Mutating a minibinder against a bacterial 3'-5' exonuclease

Target, a 3'-5' exonuclease from a Chthonomonadales bacterium: MSTALARIKEIVPQGDFVILDTETTGIDYRAEIVQIGMVDANGTVLLDSFVRPTIAIPPDATAIHGITDSMVADAPRLSDLADTIRGLLKGRPAIVYNAEYDMRLLSQSSRALGLAVDWQAAASRWICAMLAYAEHRGVPGRRYGEFRWHRLGDAARFEGIQVANAHAAVGDCLMTLALVRKMAGV

Starting binder, 64 residues: MNKEILKNKKYTEEQREEVKEDYKEAMEMVSGLPAEKVVEKIKTDEDIKEKAKAVLEWEDSNRQ

A model of the two together, with the target as the first chain:
């Protein structure tokens, strides 16, 4: 059984993976995606789209990422993007900073639209870069047996990675890409 | 964070601070940005309970 860090060190040098990031309405089980970004192992942008949620974007989410209801009013629904996203994931590992969160948000957003997609099966693997980096840094966390989790922006700064627009989903994808390349020694 | 916190209708200052810090950390993790301003919007016991539930849901999904 390999750790997230071990998976990163195995997969990243192979160069056949995608990075995914979302912005959302929140962290709870009613939250929905409002932006999705995907890049490949070379940093080529595969997807960069707002997503129109079925619920209003709470002010505290907007305060963080700057995305408002008016910005997404004419955006595609997740159901309009689902086939594109599945096609981009097919046959490749997906690397995500906090992968369990984004996978849950894909499922929750799908359920809100009556869309039945098995997102777990859409990629060959789902690998969490947040957990990999926590292990890489090795600082004990608040819970027994865990390592401290680090914000993506803090991780990038600590590693000397140039910080793009951090609240754009594609920008976060590029930060994640640079970070996993450092962890894998490429 | 301990699930027992959701049983309360009123919260001590220590409990409020725990929830605020955990909520801030979770929102920072998912956004990649500092979230101090959202903590300032948490005022009532009902706000605390709502945010505690959100944190527990986020933490639970990360354990799977």
């Amino acid at each position: 059984m390999s750790t997230a860090l071990a998976r990163i060190k195995e997969i990243v040098p192979q160069g056949d993976f995608v990075i995914l990031d979302t912005e959302t309405t929140g962290i709870d089980y009613r939250a929905e995606i409002v932006q999705i970004g995907m890049v490949d192992a070379n940093g080529t942008v595969l997807l960069d789209s707002f997503v129109r949620p079925t619920i209003a974007i709470p002010p505290d989410a907007t305060a963080i990422h700057g995305i408002t209801d008016s910005m997404v009013a004419d955006a595609p629904r997740l159901s309009d993007l689902a086939d594109t996203i599945r096609g981009l994931l097919k046959g490749r590992p997906a690397i995500v900073y906090n992968a369990e969160y984004d996978m849950r948000l894909l499922s929750q957003s799908s359920r809100a639209l009556g869309l039945a997609v098995d997102w777990q099966a859409a990629a060959s693997r789902w690998i969490c870069a947040m957990l990999a980096y926590a292990e890489h840094r090795g600082v004990p966390g608040r819970r027994y047996g865990e390592f401290r989790w680090h914000r993506l922006g803090d991780a990038a700064r600590f590693e000397g990675i140039q910080v793009a627009n951090a609240h754009a989903a594609v920008g976060d994808c590029l930060m994640t890409l640079a970070l996993v390349r450092k962890m894998a020694g490429v | 964070m301990n699930k027992e916190i959701l049983k309360n209708k009123k919260y001590t200052e220590e409990q409020r601070e725990e929830v605020k810090e955990d909520y801030k950390e979770a929102m920072e993790m998912v956004s990649g940005l500092p979230a101090e301003k959202v903590v300032e919007k948490i005022k009532t016991d009902e706000d605390i309970k709502e945010k505690a539930k959100a944190v527990l849901e986020w933490e639970d999904s990360n354990r799977q």

The site on the target included a loop carrying Ile27 and Tyr29, helical surfaces around Asp60, Ile64, Tyr101 and Arg104, and a loop containing Trp149 and Arg151. All structures and binding changes were computed, not measured, with variants judged by how well their predicted interfaces scored. Each mutant was compared with the baseline, the best design up to that point.

The first mutant was Pro34→Ser, in the binder loop between helices 2 and 3, where the proline had no steady target contact. Predicted binding was sharply reduced, and the model could not place the binder with confidence. Proline restricts the backbone, so it may have held the loop in a useful shape.

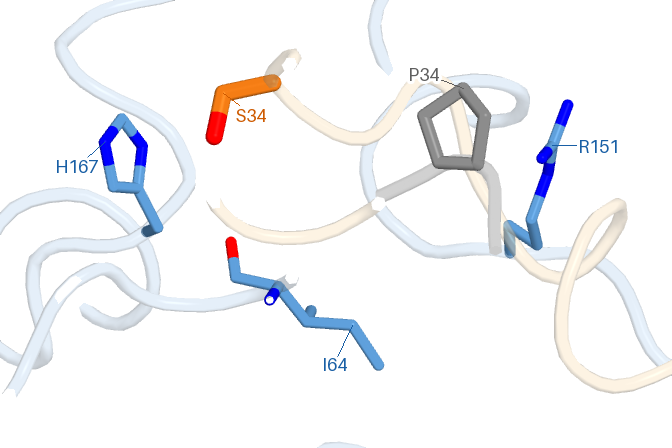
Pro34→Ser overlaid on the baseline pose near target Ile64, Arg151 and His167, with the old side chain gray, the new one orange and target residues blue. Throughout, dashed lines are the polar contacts of just the one model drawn; a bond that most other predictions lack is treated as absent in the text.

Pro34→Leu put a larger, hydrophobic residue in place of the same proline. It ranked far lower, again without a reliable binding mode. That a polar and a nonpolar replacement fared alike suggested that the ring's backbone constraint was what mattered.

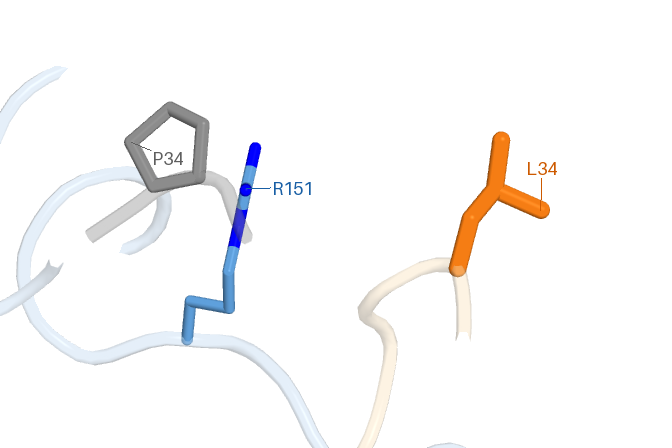
Pro34→Leu overlaid on the baseline pose beside target Arg151.

Ser31→Arg changed a helix 2 residue that only brushed target Glu23, Ile64 and Asp172. The modelled interaction became much weaker, and the binder's position was uncertain. Although the nearby acids could in principle pair with arginine, there was probably too little room for it.

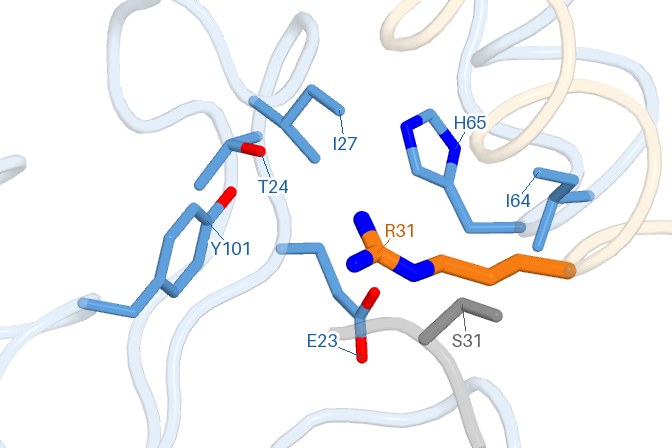
Ser31→Arg overlaid on the baseline pose among target Glu23, Ile27, Ile64, His65 and Tyr101.

Near the binder's C-terminus, Asn62→Gly removed a side chain that hydrogen-bonded to target Asn98 and lay against target Trp149. Predicted binding was essentially unchanged. Glycine merely grazed target Glu100 and Trp149, and binder Trp58 also lost its bond to Asn98, so these hydrogen bonds appeared dispensable.

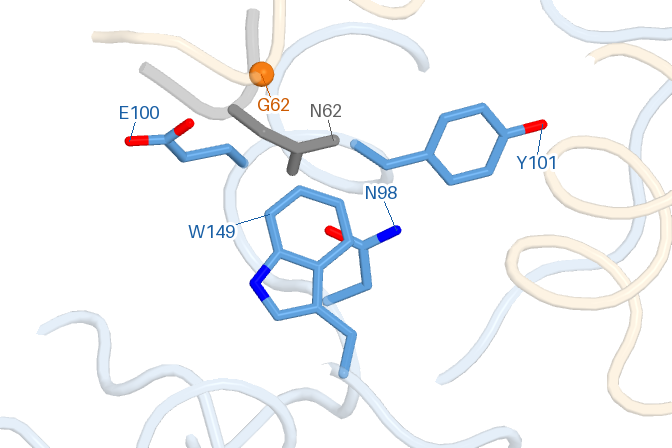
Asn62→Gly with target Asn98, Glu100, Tyr101 and Trp149.

Glu59→Gln neutralized a helix 4 residue in marginal contact with target Arg143. The mutant ranked level with the baseline. Glutamine made no lasting contact, and the original charge had probably contributed little.

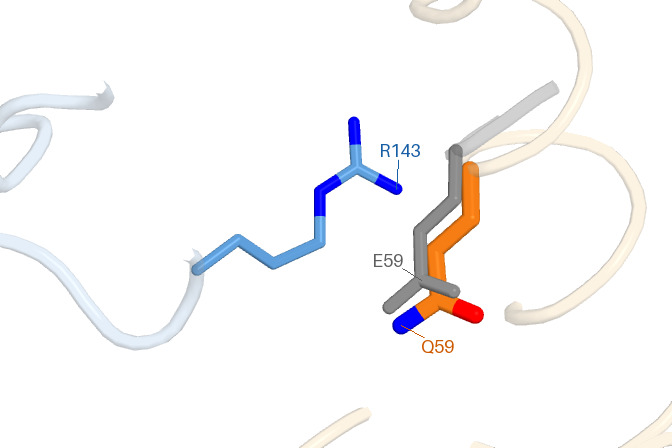
Glu59→Gln beside target Arg143.

Met29→Glu replaced a helix 2 side chain nestled against target Met130, Trp149, His150 and Arg151. Predicted affinity decreased steeply, and no dependable complex emerged. Burying a carboxylate against this largely nonpolar surface would likely cost more than the neighboring arginine could repay.

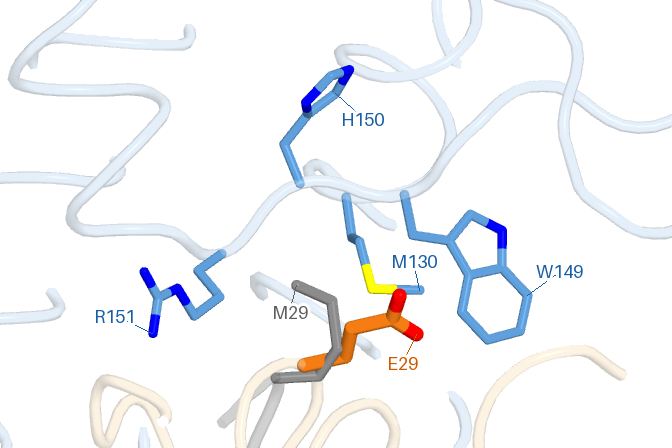
Met29→Glu overlaid on the baseline pose with target Met130, Trp149, His150 and Arg151.

Leu33→Gln altered a binder loop residue that rested on target Ile64 and His167. The mutant was far superior by the score and became the baseline. Glutamine kept the Ile64 contact, while binder Gly32 gained a backbone-to-backbone hydrogen bond with target Gly153 and binder Ala26 replaced Met27 against target Ile27. The hydrogen bonds to target Asn98 disappeared. A polar side chain may have suited this partly exposed spot and let the loop settle closer to the target.

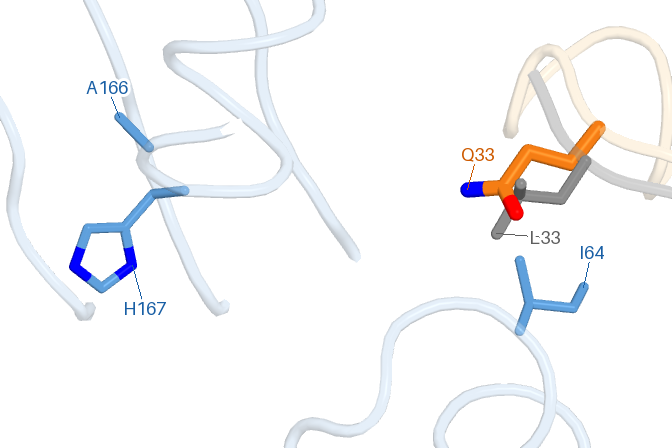
Leu33→Gln with target Ile64, Ala166 and His167.

In helix 3, Val38→Glu replaced a residue packed against target Asp60 and Ile64. Predicted binding was reduced. Glutamate touched target Asp60 and Ala63 but no longer Ile64, and the backbone bond from binder Gly32 was lost. Trading hydrophobic packing for an acid beside another acid was the likely cost.

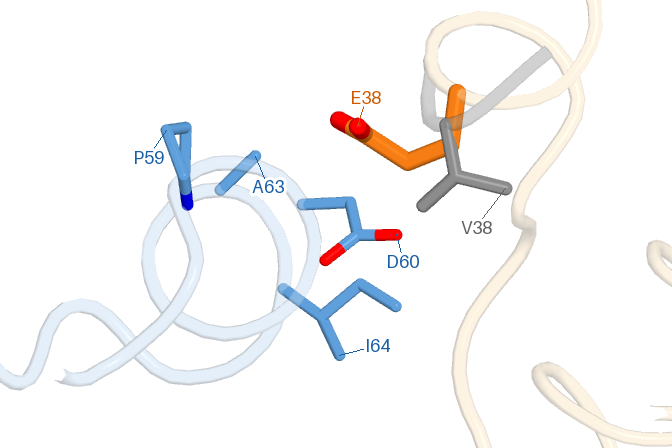
Val38→Glu with target Pro59, Asp60, Ala63 and Ile64.

Glu57→Lys reversed a charge in helix 4. The glutamate had lain against target Asp28 and Tyr29, close to the former's like charge, and hydrogen-bonded to the backbone of Tyr29. The mutant ranked much lower. Lysine touched target Tyr29 and Arg104, but the hydrogen bonds to Tyr29 from binder positions 57, 60 and 61 vanished. Its side chain cannot accept a hydrogen bond, and losing that network apparently outweighed any relief of repulsion.

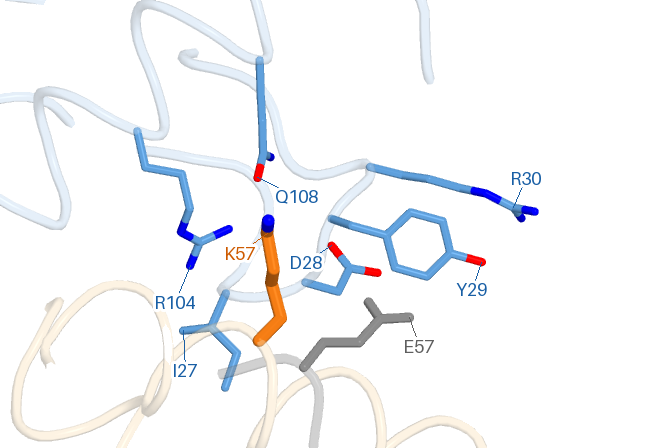
Glu57→Lys with target Asp28, Tyr29, Arg30 and Arg104.

Glu17→Lys reversed a charge in helix 2, at a position with no persistent target contact. Predicted affinity held steady. Lysine stayed clear of the target too, which probably explained the indifference.

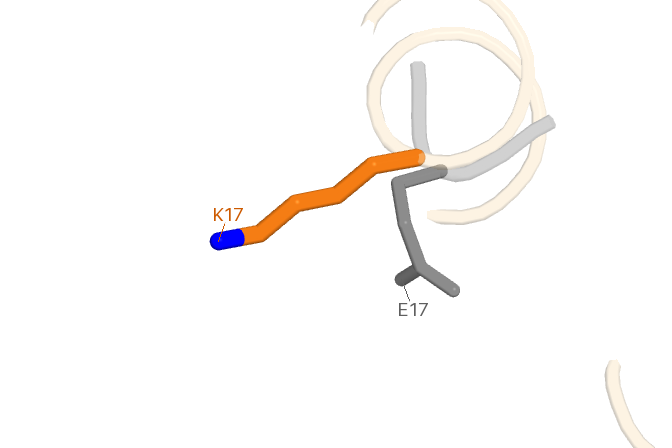
Glu17→Lys, with no target residue close enough to be drawn.

Lys41→Phe changed a helix 3 residue that just reached target Pro59. The modelled interaction got stronger, and this mutant, which retained Gln33, became the baseline. The ring packed on target Pro59, Asp60 and Ala63, while the binder's terminal Gln64 shifted from target Glu100 to Trp149. Phenylalanine likely covered the exposed proline and alanine better than a flexible, charged lysine could.

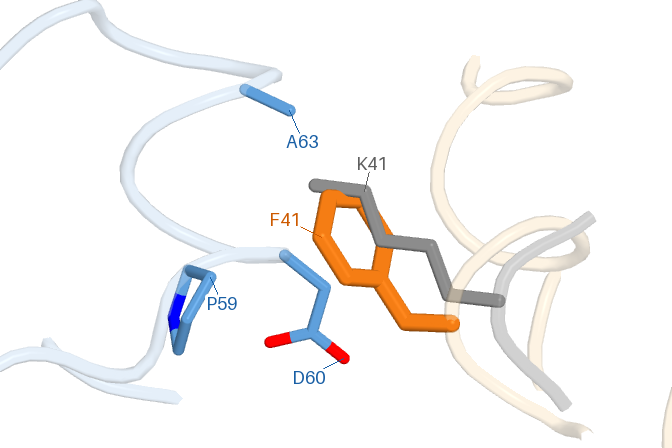
Lys41→Phe with target Pro59, Asp60 and Ala63.

Glu57→Asn put a shorter, neutral residue in place of the glutamate that lay on target Asp28 and Tyr29 and bonded to the Tyr29 backbone. It was far inferior by the score. Asparagine still touched Tyr29 but bonded to the backbone of target Ile27 instead, and binder Asp60 and Ser61 lost contacts with Tyr29. The side chain was probably too short to keep the original anchor.

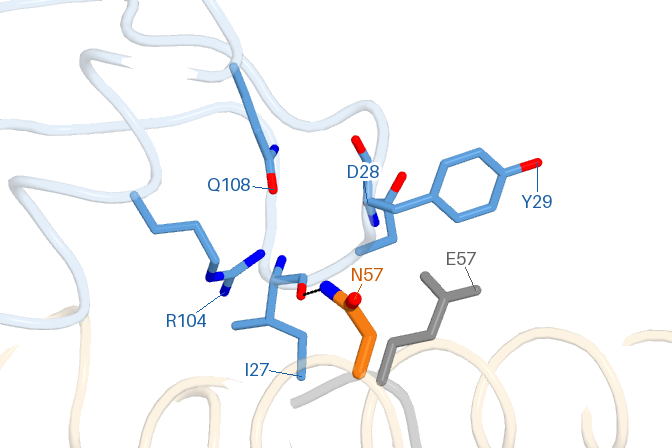
Glu57→Asn with target Ile27, Asp28, Tyr29 and Arg104.

Trp58→Tyr shrank a helix 4 aromatic that sat against target Ile27 and Tyr101. Predicted binding stayed about the same. Tyrosine kept only the Ile27 contact, suggesting that a smaller ring was sufficient.

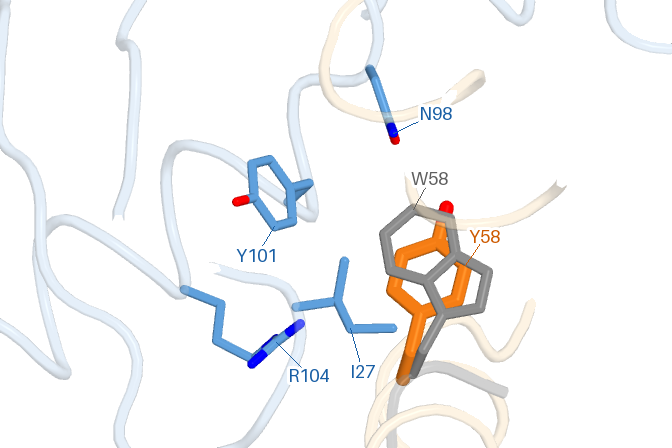
Trp58→Tyr with target Ile27, Asn98, Tyr101 and Arg104.

Asn62→Asp added a charge to the binder's tail, where the asparagine now rested only on target Trp149. The ranking hardly moved. Aspartate touched target Tyr101 and formed a salt bridge with target Arg104, while binder Gln64 left Trp149. As with glycine, rearranging these probably mobile contacts made little difference.

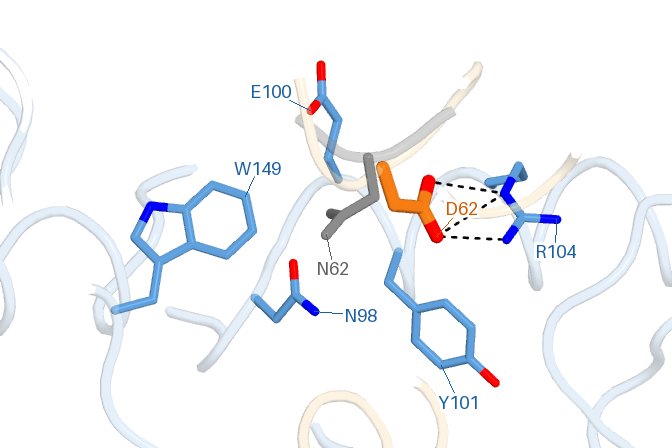
Asn62→Asp with target Tyr101, Arg104 and Trp149.

Ala26→Met enlarged a helix 2 residue in contact with target Ile27. The modelled interaction got weaker. Methionine touched the same isoleucine and found no new partner, and binder Gln64 lost target Trp149. The contacts did not clearly explain the decline, though crowding was possible.

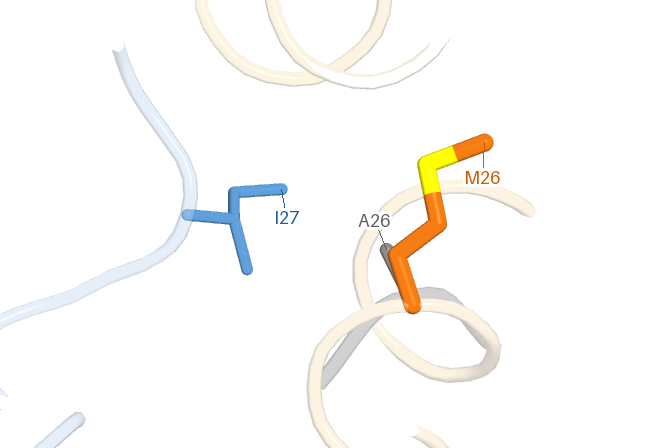
Ala26→Met beside target Ile27.

Ala54→Lys lengthened a helix 4 residue that also leaned on target Ile27. The mutant was comparable to the baseline by the score. Lysine kept that contact and reached target Asp28 without forming a salt bridge. Its tip could presumably escape toward solvent.

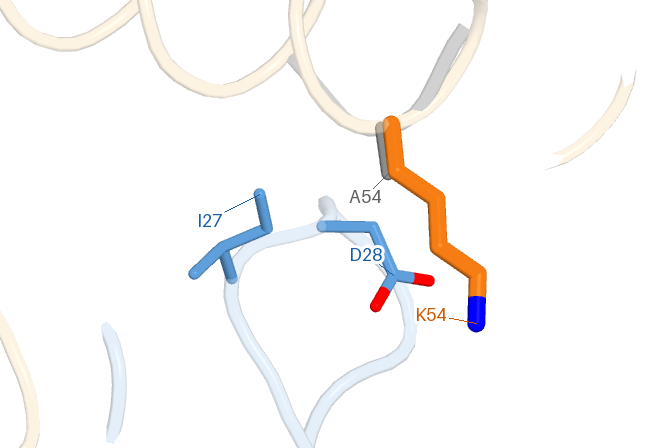
Ala54→Lys with target Ile27 and Asp28.

Glu57→Gln removed the charge but kept the length of the residue lying on target Asp28 and Tyr29. Predicted binding was effectively unchanged. Glutamine preserved the packing and the hydrogen bond to the Tyr29 backbone. Set beside lysine and asparagine, this implied that the position needed a hydrogen-bond acceptor at the right reach, with or without a charge.

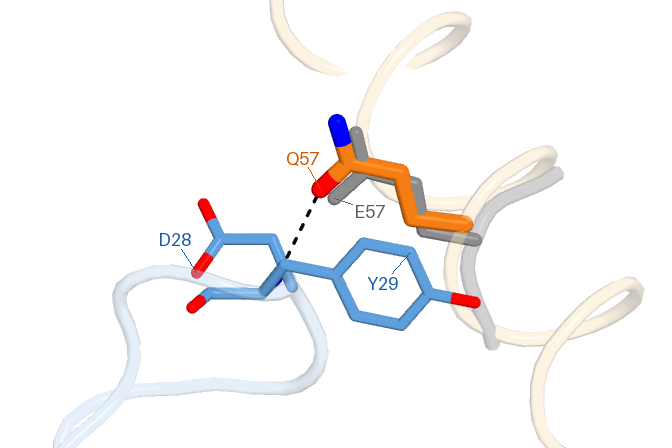
Glu57→Gln with target Asp28 and Tyr29.

The best design overall was Leu33→Gln/Lys41→Phe. It ranked far higher than the starting binder, and its interface was predicted with confidence.

Final binder: MNKEILKNKKYTEEQREEVKEDYKEAMEMVSGQPAEKVVEFIKTDEDIKEKAKAVLEWEDSNRQ

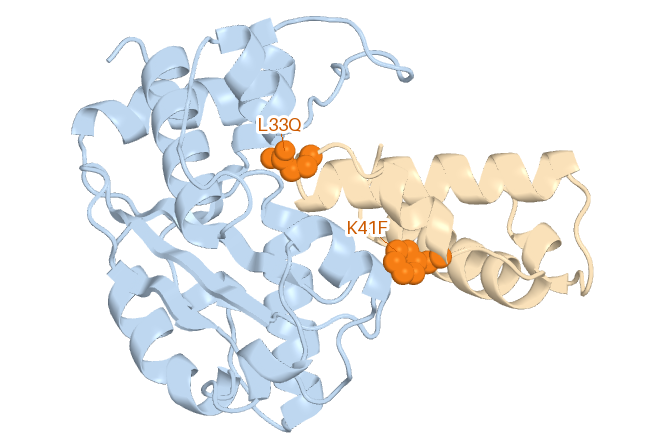
The final complex, with the target pale blue, the binder pale orange and the side chains that differ from the start as orange spheres.

The predictions favored a binder that surrounded target Ile27 with nonpolar and aromatic groups, here Tyr23, Ala26, Val30, Ala54 and Trp58. Binder position 26 did better small, whereas 54 tolerated lysine and 58 tyrosine. The target helix from Pro59 to Ile64 suited hydrophobic partners, with valine at binder position 38 and phenylalanine at 41, and target Trp149 was better served by methionine than glutamate at binder position 29. Binder salt bridges from Glu28 to target Arg151 and from Lys51 to target Asp60 were also present, but untested.

The predictions also favored glutamate or glutamine at binder position 57 to hold the backbone of target Tyr29, and a binder loop with polar Gln33 and rigid Pro34, in which Gly32 bonded to target Gly153. They argued against acids at binder positions 29 and 38, bulky replacements at 26 and 31, lysine or asparagine at 57, and replacing the proline. Binder positions 17, 59 and 62 accepted the changes tried with little predicted effect.